# Side-chain swaps in a nanobody against a DUF4296 protein

The target was a DUF4296 domain-containing protein from Chitinophagaceae. Its binding site spanned helices and loops, where numerous arginines lay among hydrophobic side chains.

Target sequence: MKRILYIMMMTLGLAFSATAQDGGPGGRMRQRMQEYLQTRLHLSDSEAERFTPVFINYFNELRQVNQQYRGDRLILQQKIVDLRLRYRDQFRPIMGEKRSNDIFVYEHDFVDQVKRIREERLQNRPNYDRPGKRF

Starting binder, a 121-residue nanobody: EVQLLESGGGLVQPGGSLRLSCAASGFTSDDAEMSWVRQAPGKGPEWVSGILWFLGFIYYADSVKGRFTISRDNSKNTLYLQMNSLRAEDTAVYYCARNDILGPPGDIDYRGQGTLVTVSS

A model of the two together, with the target as the first chain:
Amino acid sequence: MKRILYIMMMTLGLAFSATAQDGGPGGRMRQRMQEYLQTRLHLSDSEAERFTPVFINYFNELRQVNQQYRGDRLILQQKIVDLRLRYRDQFRPIMGEKRSNDIFVYEHDFVDQVKRIREERLQNRPNYDRPGKRF
Amino acid sequence: EVQLLESGGGLVQPGGSLRLSCAASGFTSDDAEMSWVRQAPGKGPEWVSGILWFLGFIYYADSVKGRFTISRDNSKNTLYLQMNSLRAEDTAVYYCARNDILGPPGDIDYRGQGTLVTVSS
């Protein structure tokens, strides 16, 4: 799992790494999550083209909701559910009924993956002396 | 252009406190993994602490746990390291860094110039 995960993410990251290196709008998690969702949902090129602007808007609203309501767990949960229902309606014509629901399952899976990577990094001291990545 | 600018280093006696700051520009750092890495004279770099603010993840090396606190002011796009109960072995140049969120350990894509912390009697 760890090696397969790194290989898959390195491959995906390599395909999109130039955008992440430039520190472009929306930061690194938005881009990585979008790539993950497009892969798991098996979006065609035309579906991905239509999905991208809707997802960017979704992620920006999610950022704002998280910032505004972080101090009130129940209100935050309510606002996130309302947001996801609104965006499910926008995803449905792009990818159909099933995939418009699946997107939020895969979002949760992505967050779980990020958590596991962090836990593994804590157990394996970072190596700053690797070729091409020296501190 | 991505830039990270550390500040707040200085000379402090053992048992003292300092707060380091890292101003980020050229990206929104709330959904990036940000970390503090220190390098003592003649030593290799040592990861100290990390934060992924968007998801609420905060992590510490065992050597600083309970003494250091990482935090973020989202409105200023600024990362902090509150260092308490400082010891001579905390003497180092402290760097703010942005990590690849999904990359292998030690995969830093940007770091600042560093700020020197000296803990001495």

All structures and binding changes were computed, not measured in the laboratory. Residues are numbered sequentially along each chain, without an antibody numbering scheme. Each trial was made from, and compared with, the best design so far, called the parent sequence.

## Trial 1: I101F and P105G

In the binder's CDR3, Ile101 contacted target Met29, Arg32 and Arg118, while Pro105 lay against target Arg121 and Pro126. Modeling suggested that, upon these swaps, the binder lost affinity, so the parent sequence was kept. Phe101 reached target Phe110 and Val114 but lost a backbone hydrogen bond with Arg118, and Gly105 made little contact. Added bulk and loop flexibility may both have contributed to an accompanying shift in pose.

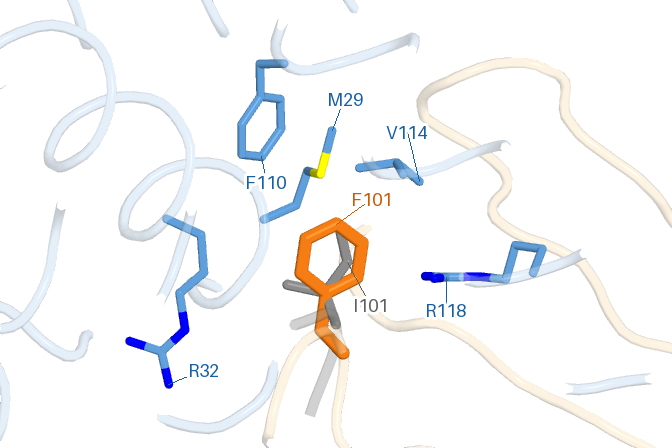
I101F near target Met29, Arg32, Phe110 and Val114, with the old side chain gray, the new one orange and target residues blue. These views use one predicted model apiece and draw its polar contacts as dashes; the text counts only contacts that most of the models share.

## Trial 2: E33D and W53V

CDR1 Glu33 formed salt bridges with target Arg118 and Arg121, and CDR2 Trp53 rested against target Gln67 and Arg70. The variant was predicted to lose much of its affinity and was discarded. It could not be placed reliably on the target. Removing the broad indole ring was a plausible cause, though the swaps were not separated.

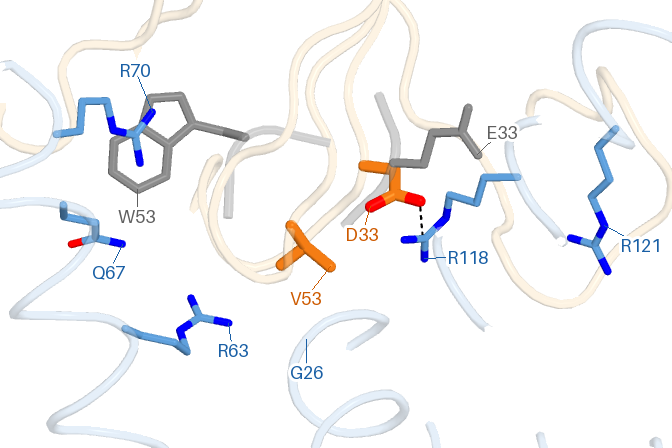
E33D and W53V with target Gln67, Arg70, Arg118 and Arg121.

## Trial 3: L55Y and D100S

CDR2 Leu55 touched target Met29, Val111 and Val114, and CDR3 Asp100 paired with target Arg32. Set against the parent sequence, the variant was a weaker binder in the model and was dropped. Tyr55 no longer met target Val114, and Ser100 only grazed target Arg28 and Arg121. Poorer hydrophobic fit, the missing salt bridge or both could have been responsible.

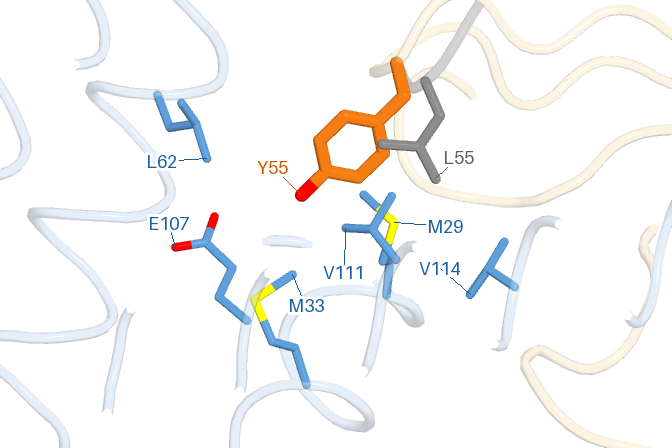
L55Y beside target Met29, Val111 and Val114.

## Trial 4: W53L and I101F

Binder Trp53 covered target Gln67 and Arg70, while binder Ile101 sat against target Met29 and Arg32. After both swaps, predicted affinity was lower, and neither was kept. Leu53 scarcely reached target Arg70, although Phe101 added target Arg28 and Val114. The pose shifted and binder Asp31 lost its salt bridge to target Arg63, so the losses apparently outweighed the new packing.

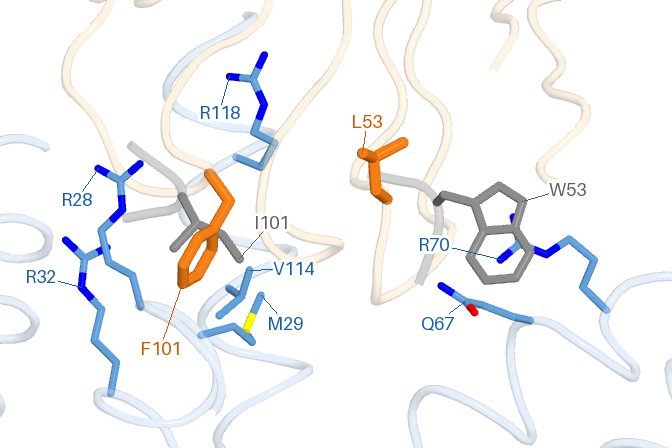
W53L and I101F with target Arg28, Met29, Arg32, Arg70 and Val114.

## Trial 5: W53L and P105G

This pair altered binder Trp53, next to target Gln67 and Arg70, and binder Pro105, next to target Arg121 and Pro126. With the swaps introduced, computed affinity fell sharply, and the parent sequence stood. No dependable binding geometry emerged. Each swap had been less costly when paired with I101F, suggesting that loosening both of these contact patches was especially harmful.

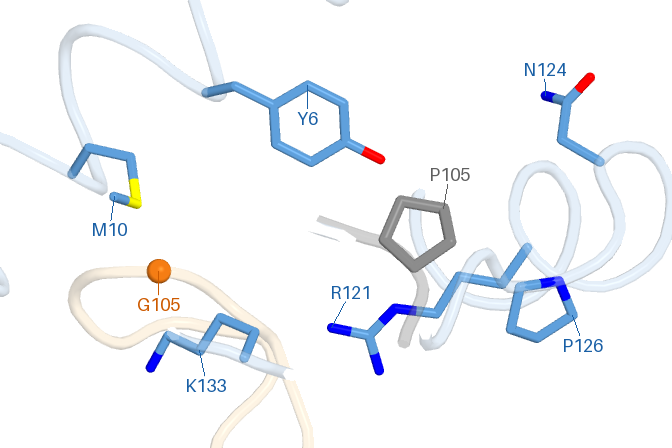
P105G laid onto the parent's pose, near target Arg121, Asn124 and Pro126.

## Trial 6: L102G and I108L

In CDR3, Leu102 contacted target Arg32, Phe110 and Ile117, and Ile108 contacted target Tyr128 and Phe135. Modeling indicated a large loss of affinity, and the swaps were rejected. The binder adopted a different pose, with Gly102 making little contact and Leu108 meeting target Leu122. Glycine probably removed a hydrophobic support, although I108L may have contributed.

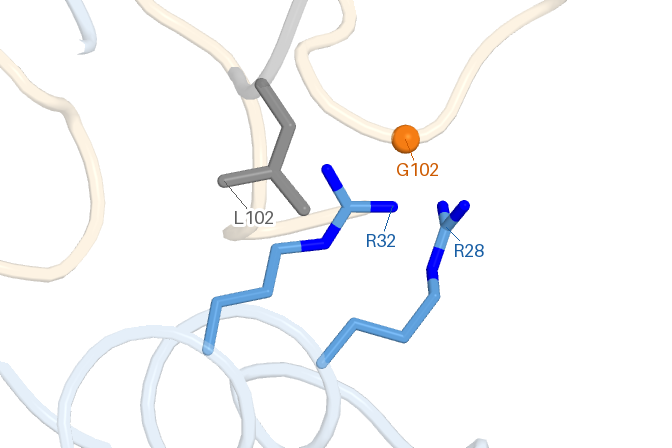
L102G near target Arg28 and Arg32, with the old binder laid onto the new pose.

## Trial 7: F54M and Y59Q

In CDR2, Phe54 sat among target Met29, Phe59, Leu62 and Arg63, and Tyr59 lay on target Arg118 and Leu122. The variant gained predicted affinity and became the parent sequence. Both new residues kept those partners, Gln59 added a hydrogen bond to the backbone of target Arg118, and binder Trp53 picked up target Asn66. Flexible methionine may have fitted the patch better, or the gain may have come from glutamine's polar contact.

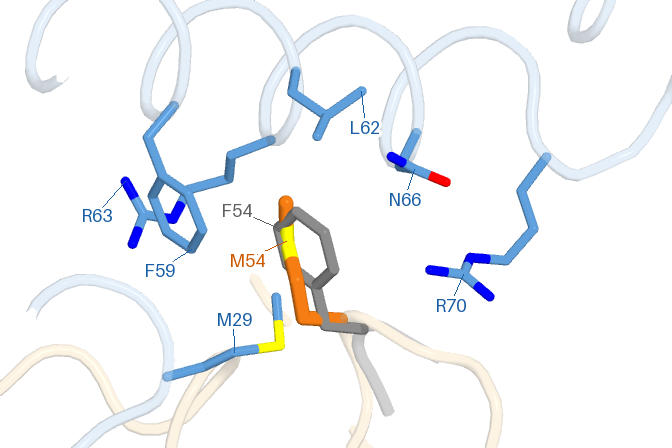
F54M among target Met29, Phe59, Leu62 and Arg63.

## Trial 8: D100E and Y110V

In CDR3, Asp100 formed a salt bridge with target Arg32, and Tyr110 hydrogen-bonded to the backbone of target Gly23. Compared with the parent sequence, the variant was modeled as a roughly equivalent binder and was not adopted. Glu100 bridged both Arg32 and Lys133 of the target, whereas Val110 had no consistent partner. The gains and losses may have canceled.

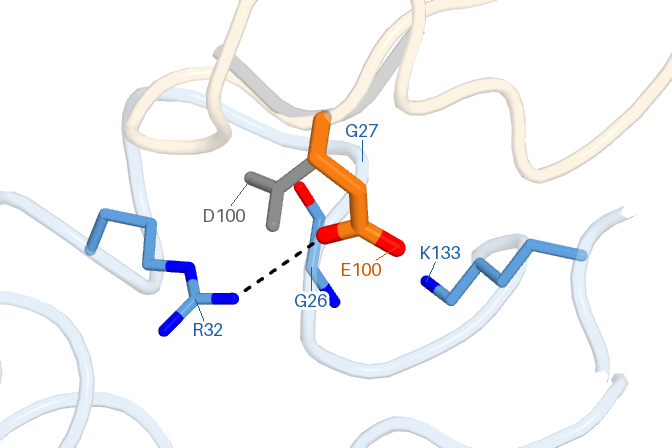
D100E with target Gly26, Arg32 and Lys133.

## Trial 9: D31L and I108L

CDR1 Asp31 formed salt bridges with target Arg28 and Arg63 and hydrogen bonds with the target backbone at Met29 and Arg30. Binder Ile108 touched target Tyr128 and Phe135. After the swaps, expected affinity was far lower, and the parent sequence was retained. The variant's placement was uncertain. Leucine cannot reproduce aspartate's charged network, a likely cause, although I108L had now featured in two large losses.

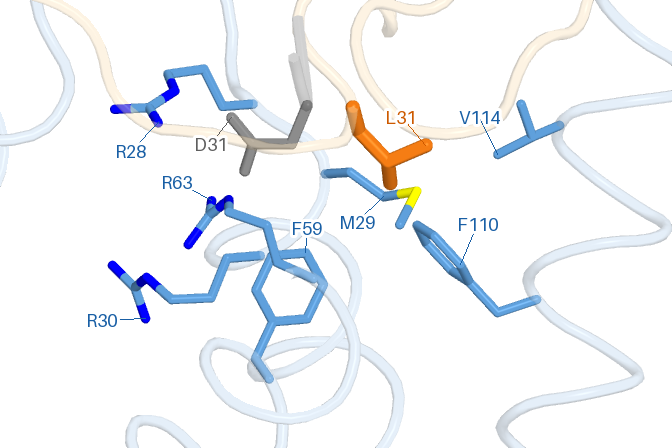
D31L laid onto the parent's pose, near target Arg28, Met29, Arg30 and Arg63.

## Trial 10: M54Q and I108Y

Binder Met54 occupied the patch around target Leu62, and binder Ile108 met target Tyr128 and Phe135. With these swaps introduced, predicted affinity fell, and both were set aside. Gln54 lost target Leu62, and Tyr108 lost target Tyr128. Either position may have been poorly served by a more polar side chain.

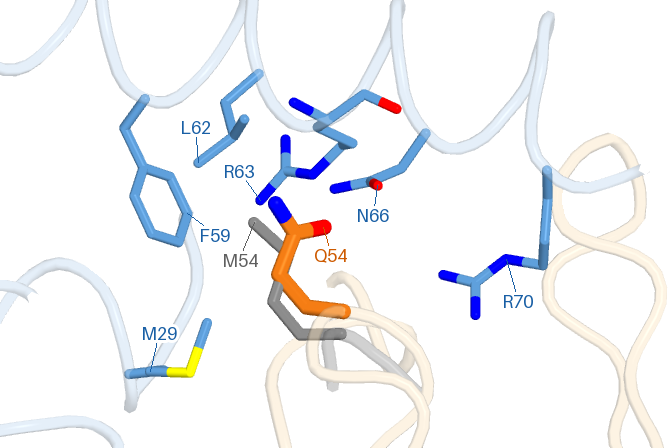
M54Q among target Met29, Phe59, Leu62 and Arg63.

## Trial 11: W53G and D109E

Binder Trp53 spanned target Asn66, Gln67 and Arg70, whereas CDR3 Asp109 only brushed target Pro25 and Gly26. Modeling suggested that the binder lost a great deal of affinity, leaving the parent sequence in place. No credible pose was found. Deleting the indole seemed the likelier cause, since every variant lacking it had fared worse.

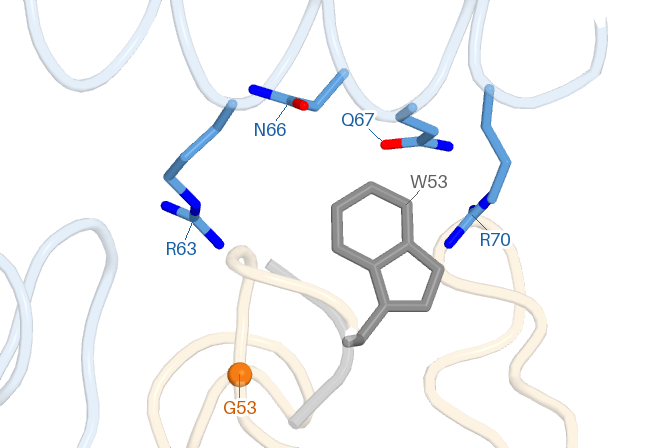
W53G beside target Asn66, Gln67 and Arg70.

## Trial 12: D31W and L55Y

Binder Asp31 paired with target Arg28 and Arg63, and binder Leu55 lay against target Met29, Val111 and Val114. The variant suffered a large predicted loss of affinity and was discarded. Its contacts could not be assigned reliably. Because L55Y had allowed a defined pose in trial 3, suspicion fell mainly on replacing a small acid with bulky tryptophan.

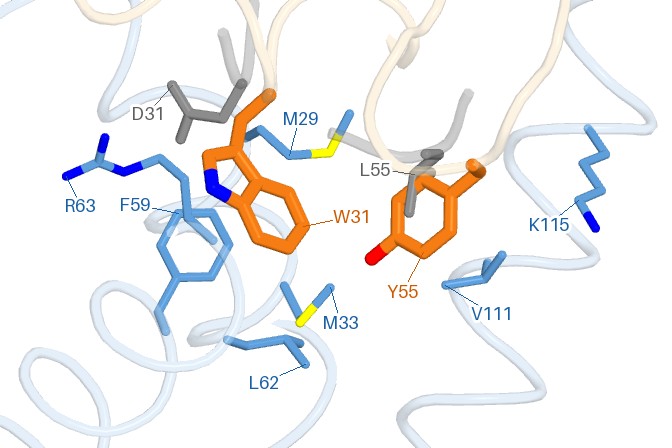
D31W and L55Y with target Met29, Phe59, Arg63 and Val111.

## Trial 13: E33I and I101F

Binder Glu33 bridged target Arg118 and Arg121, and binder Ile101 contacted target Arg28, Met29, Arg32 and Arg118. Set against the parent sequence, the variant was predicted to be a much weaker binder and was dropped. It had no trustworthy pose to explain the result. Isoleucine may have suited the nearby arginines poorly, compounding any cost of I101F.

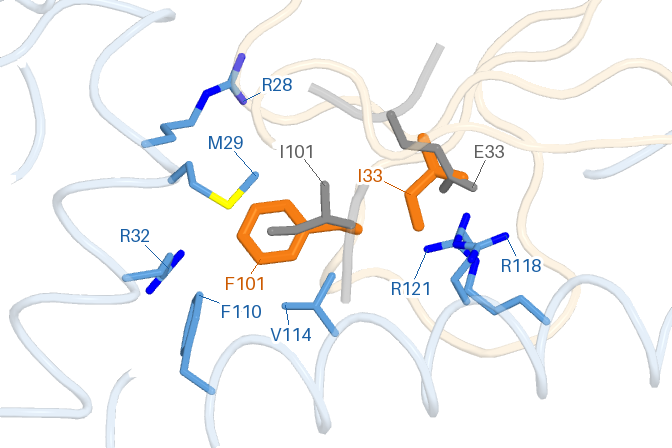
E33I and I101F with target Met29, Arg32, Arg118 and Arg121.

## Trial 14: T28Q and E33Y

In CDR1, Thr28 only skimmed target Arg28 and Arg63, while Glu33 held its salt bridges to target Arg118 and Arg121. After the swaps, computed affinity was higher, and the variant became the parent sequence. Gln28 made a backbone hydrogen bond with target Arg28 and also hydrogen-bonded to target Arg63. Tyr33 gave up both salt bridges but still lay against target Arg118. Glutamine's reach, the tendency of aromatic rings to associate with arginine, or both may have supplied the gain.

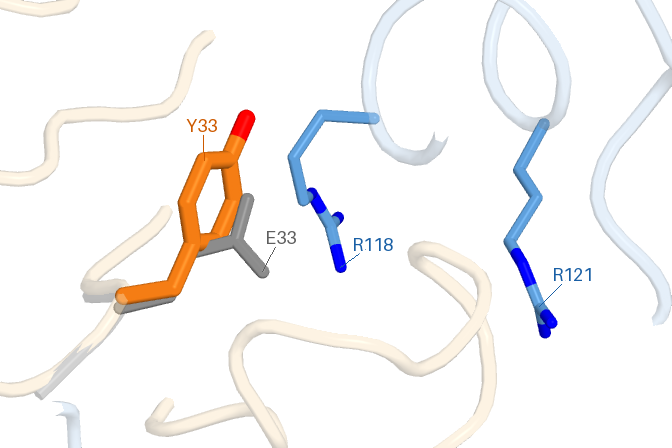
E33Y beside target Arg118 and Arg121.

## Trial 15: D30Y and G103R

CDR1 Asp30 formed a salt bridge with target Arg63, and the backbone of CDR3 Gly103 hydrogen-bonded to target Arg118. With the swaps introduced, modeled affinity fell steeply, and neither was carried forward. The binder could not be positioned with confidence. Removing an acid and adding a base probably disfavored this positively charged site, and arginine may also have crowded the loop.

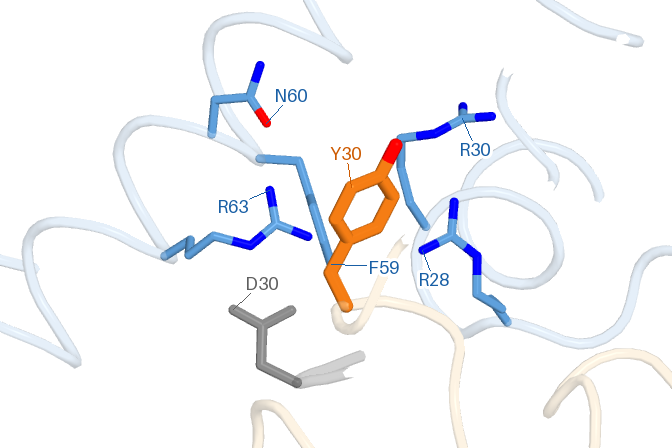
D30Y laid onto the parent's pose, near target Arg28, Phe59 and Arg63.

## Final design

The best design came from trial 14. It carried T28Q, E33Y, F54M and Y59Q, had a confidently modeled interface and was predicted to bind more strongly than the starting binder.

Final sequence: EVQLLESGGGLVQPGGSLRLSCAASGFQSDDAYMSWVRQAPGKGPEWVSGILWMLGFIQYADSVKGRFTISRDNSKNTLYLQMNSLRAEDTAVYYCARNDILGPPGDIDYRGQGTLVTVSS

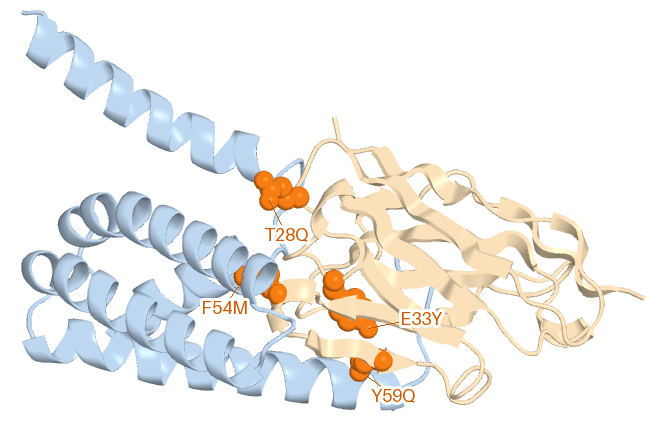
The final complex, with the target pale blue, the binder pale orange and side chains that differ from the start as orange spheres.

## What the predictions favored

Because all swaps came in pairs, preferences at single positions remained inferences. In CDR1, the predictions favored acidic Asp30 and Asp31 facing target Arg63, with hydrogen-bonding Gln28 alongside. Binder position 33 did not require a charge, as tyrosine served against target Arg118.

In CDR2, they favored a broad aromatic at 53, flexible hydrophobic methionine at 54, leucine at 55 and polar glutamine at 59. In CDR3, they favored an acid at 100 for target Arg32, aliphatic residues at 101 and 102, and retention of Gly103 and Pro105. Binder Ile108, with framework Val37 and Pro45, held target Tyr128 and Phe135.

The predictions argued against shrinking binder Trp53, removing the acids at 30, 31 or 100, and placing aspartate or isoleucine at 33, tyrosine at 55 or phenylalanine at 101. They also discouraged replacing binder Ile108, trading CDR3 packing residues for glycine, and bringing more positive charge to this arginine-rich site.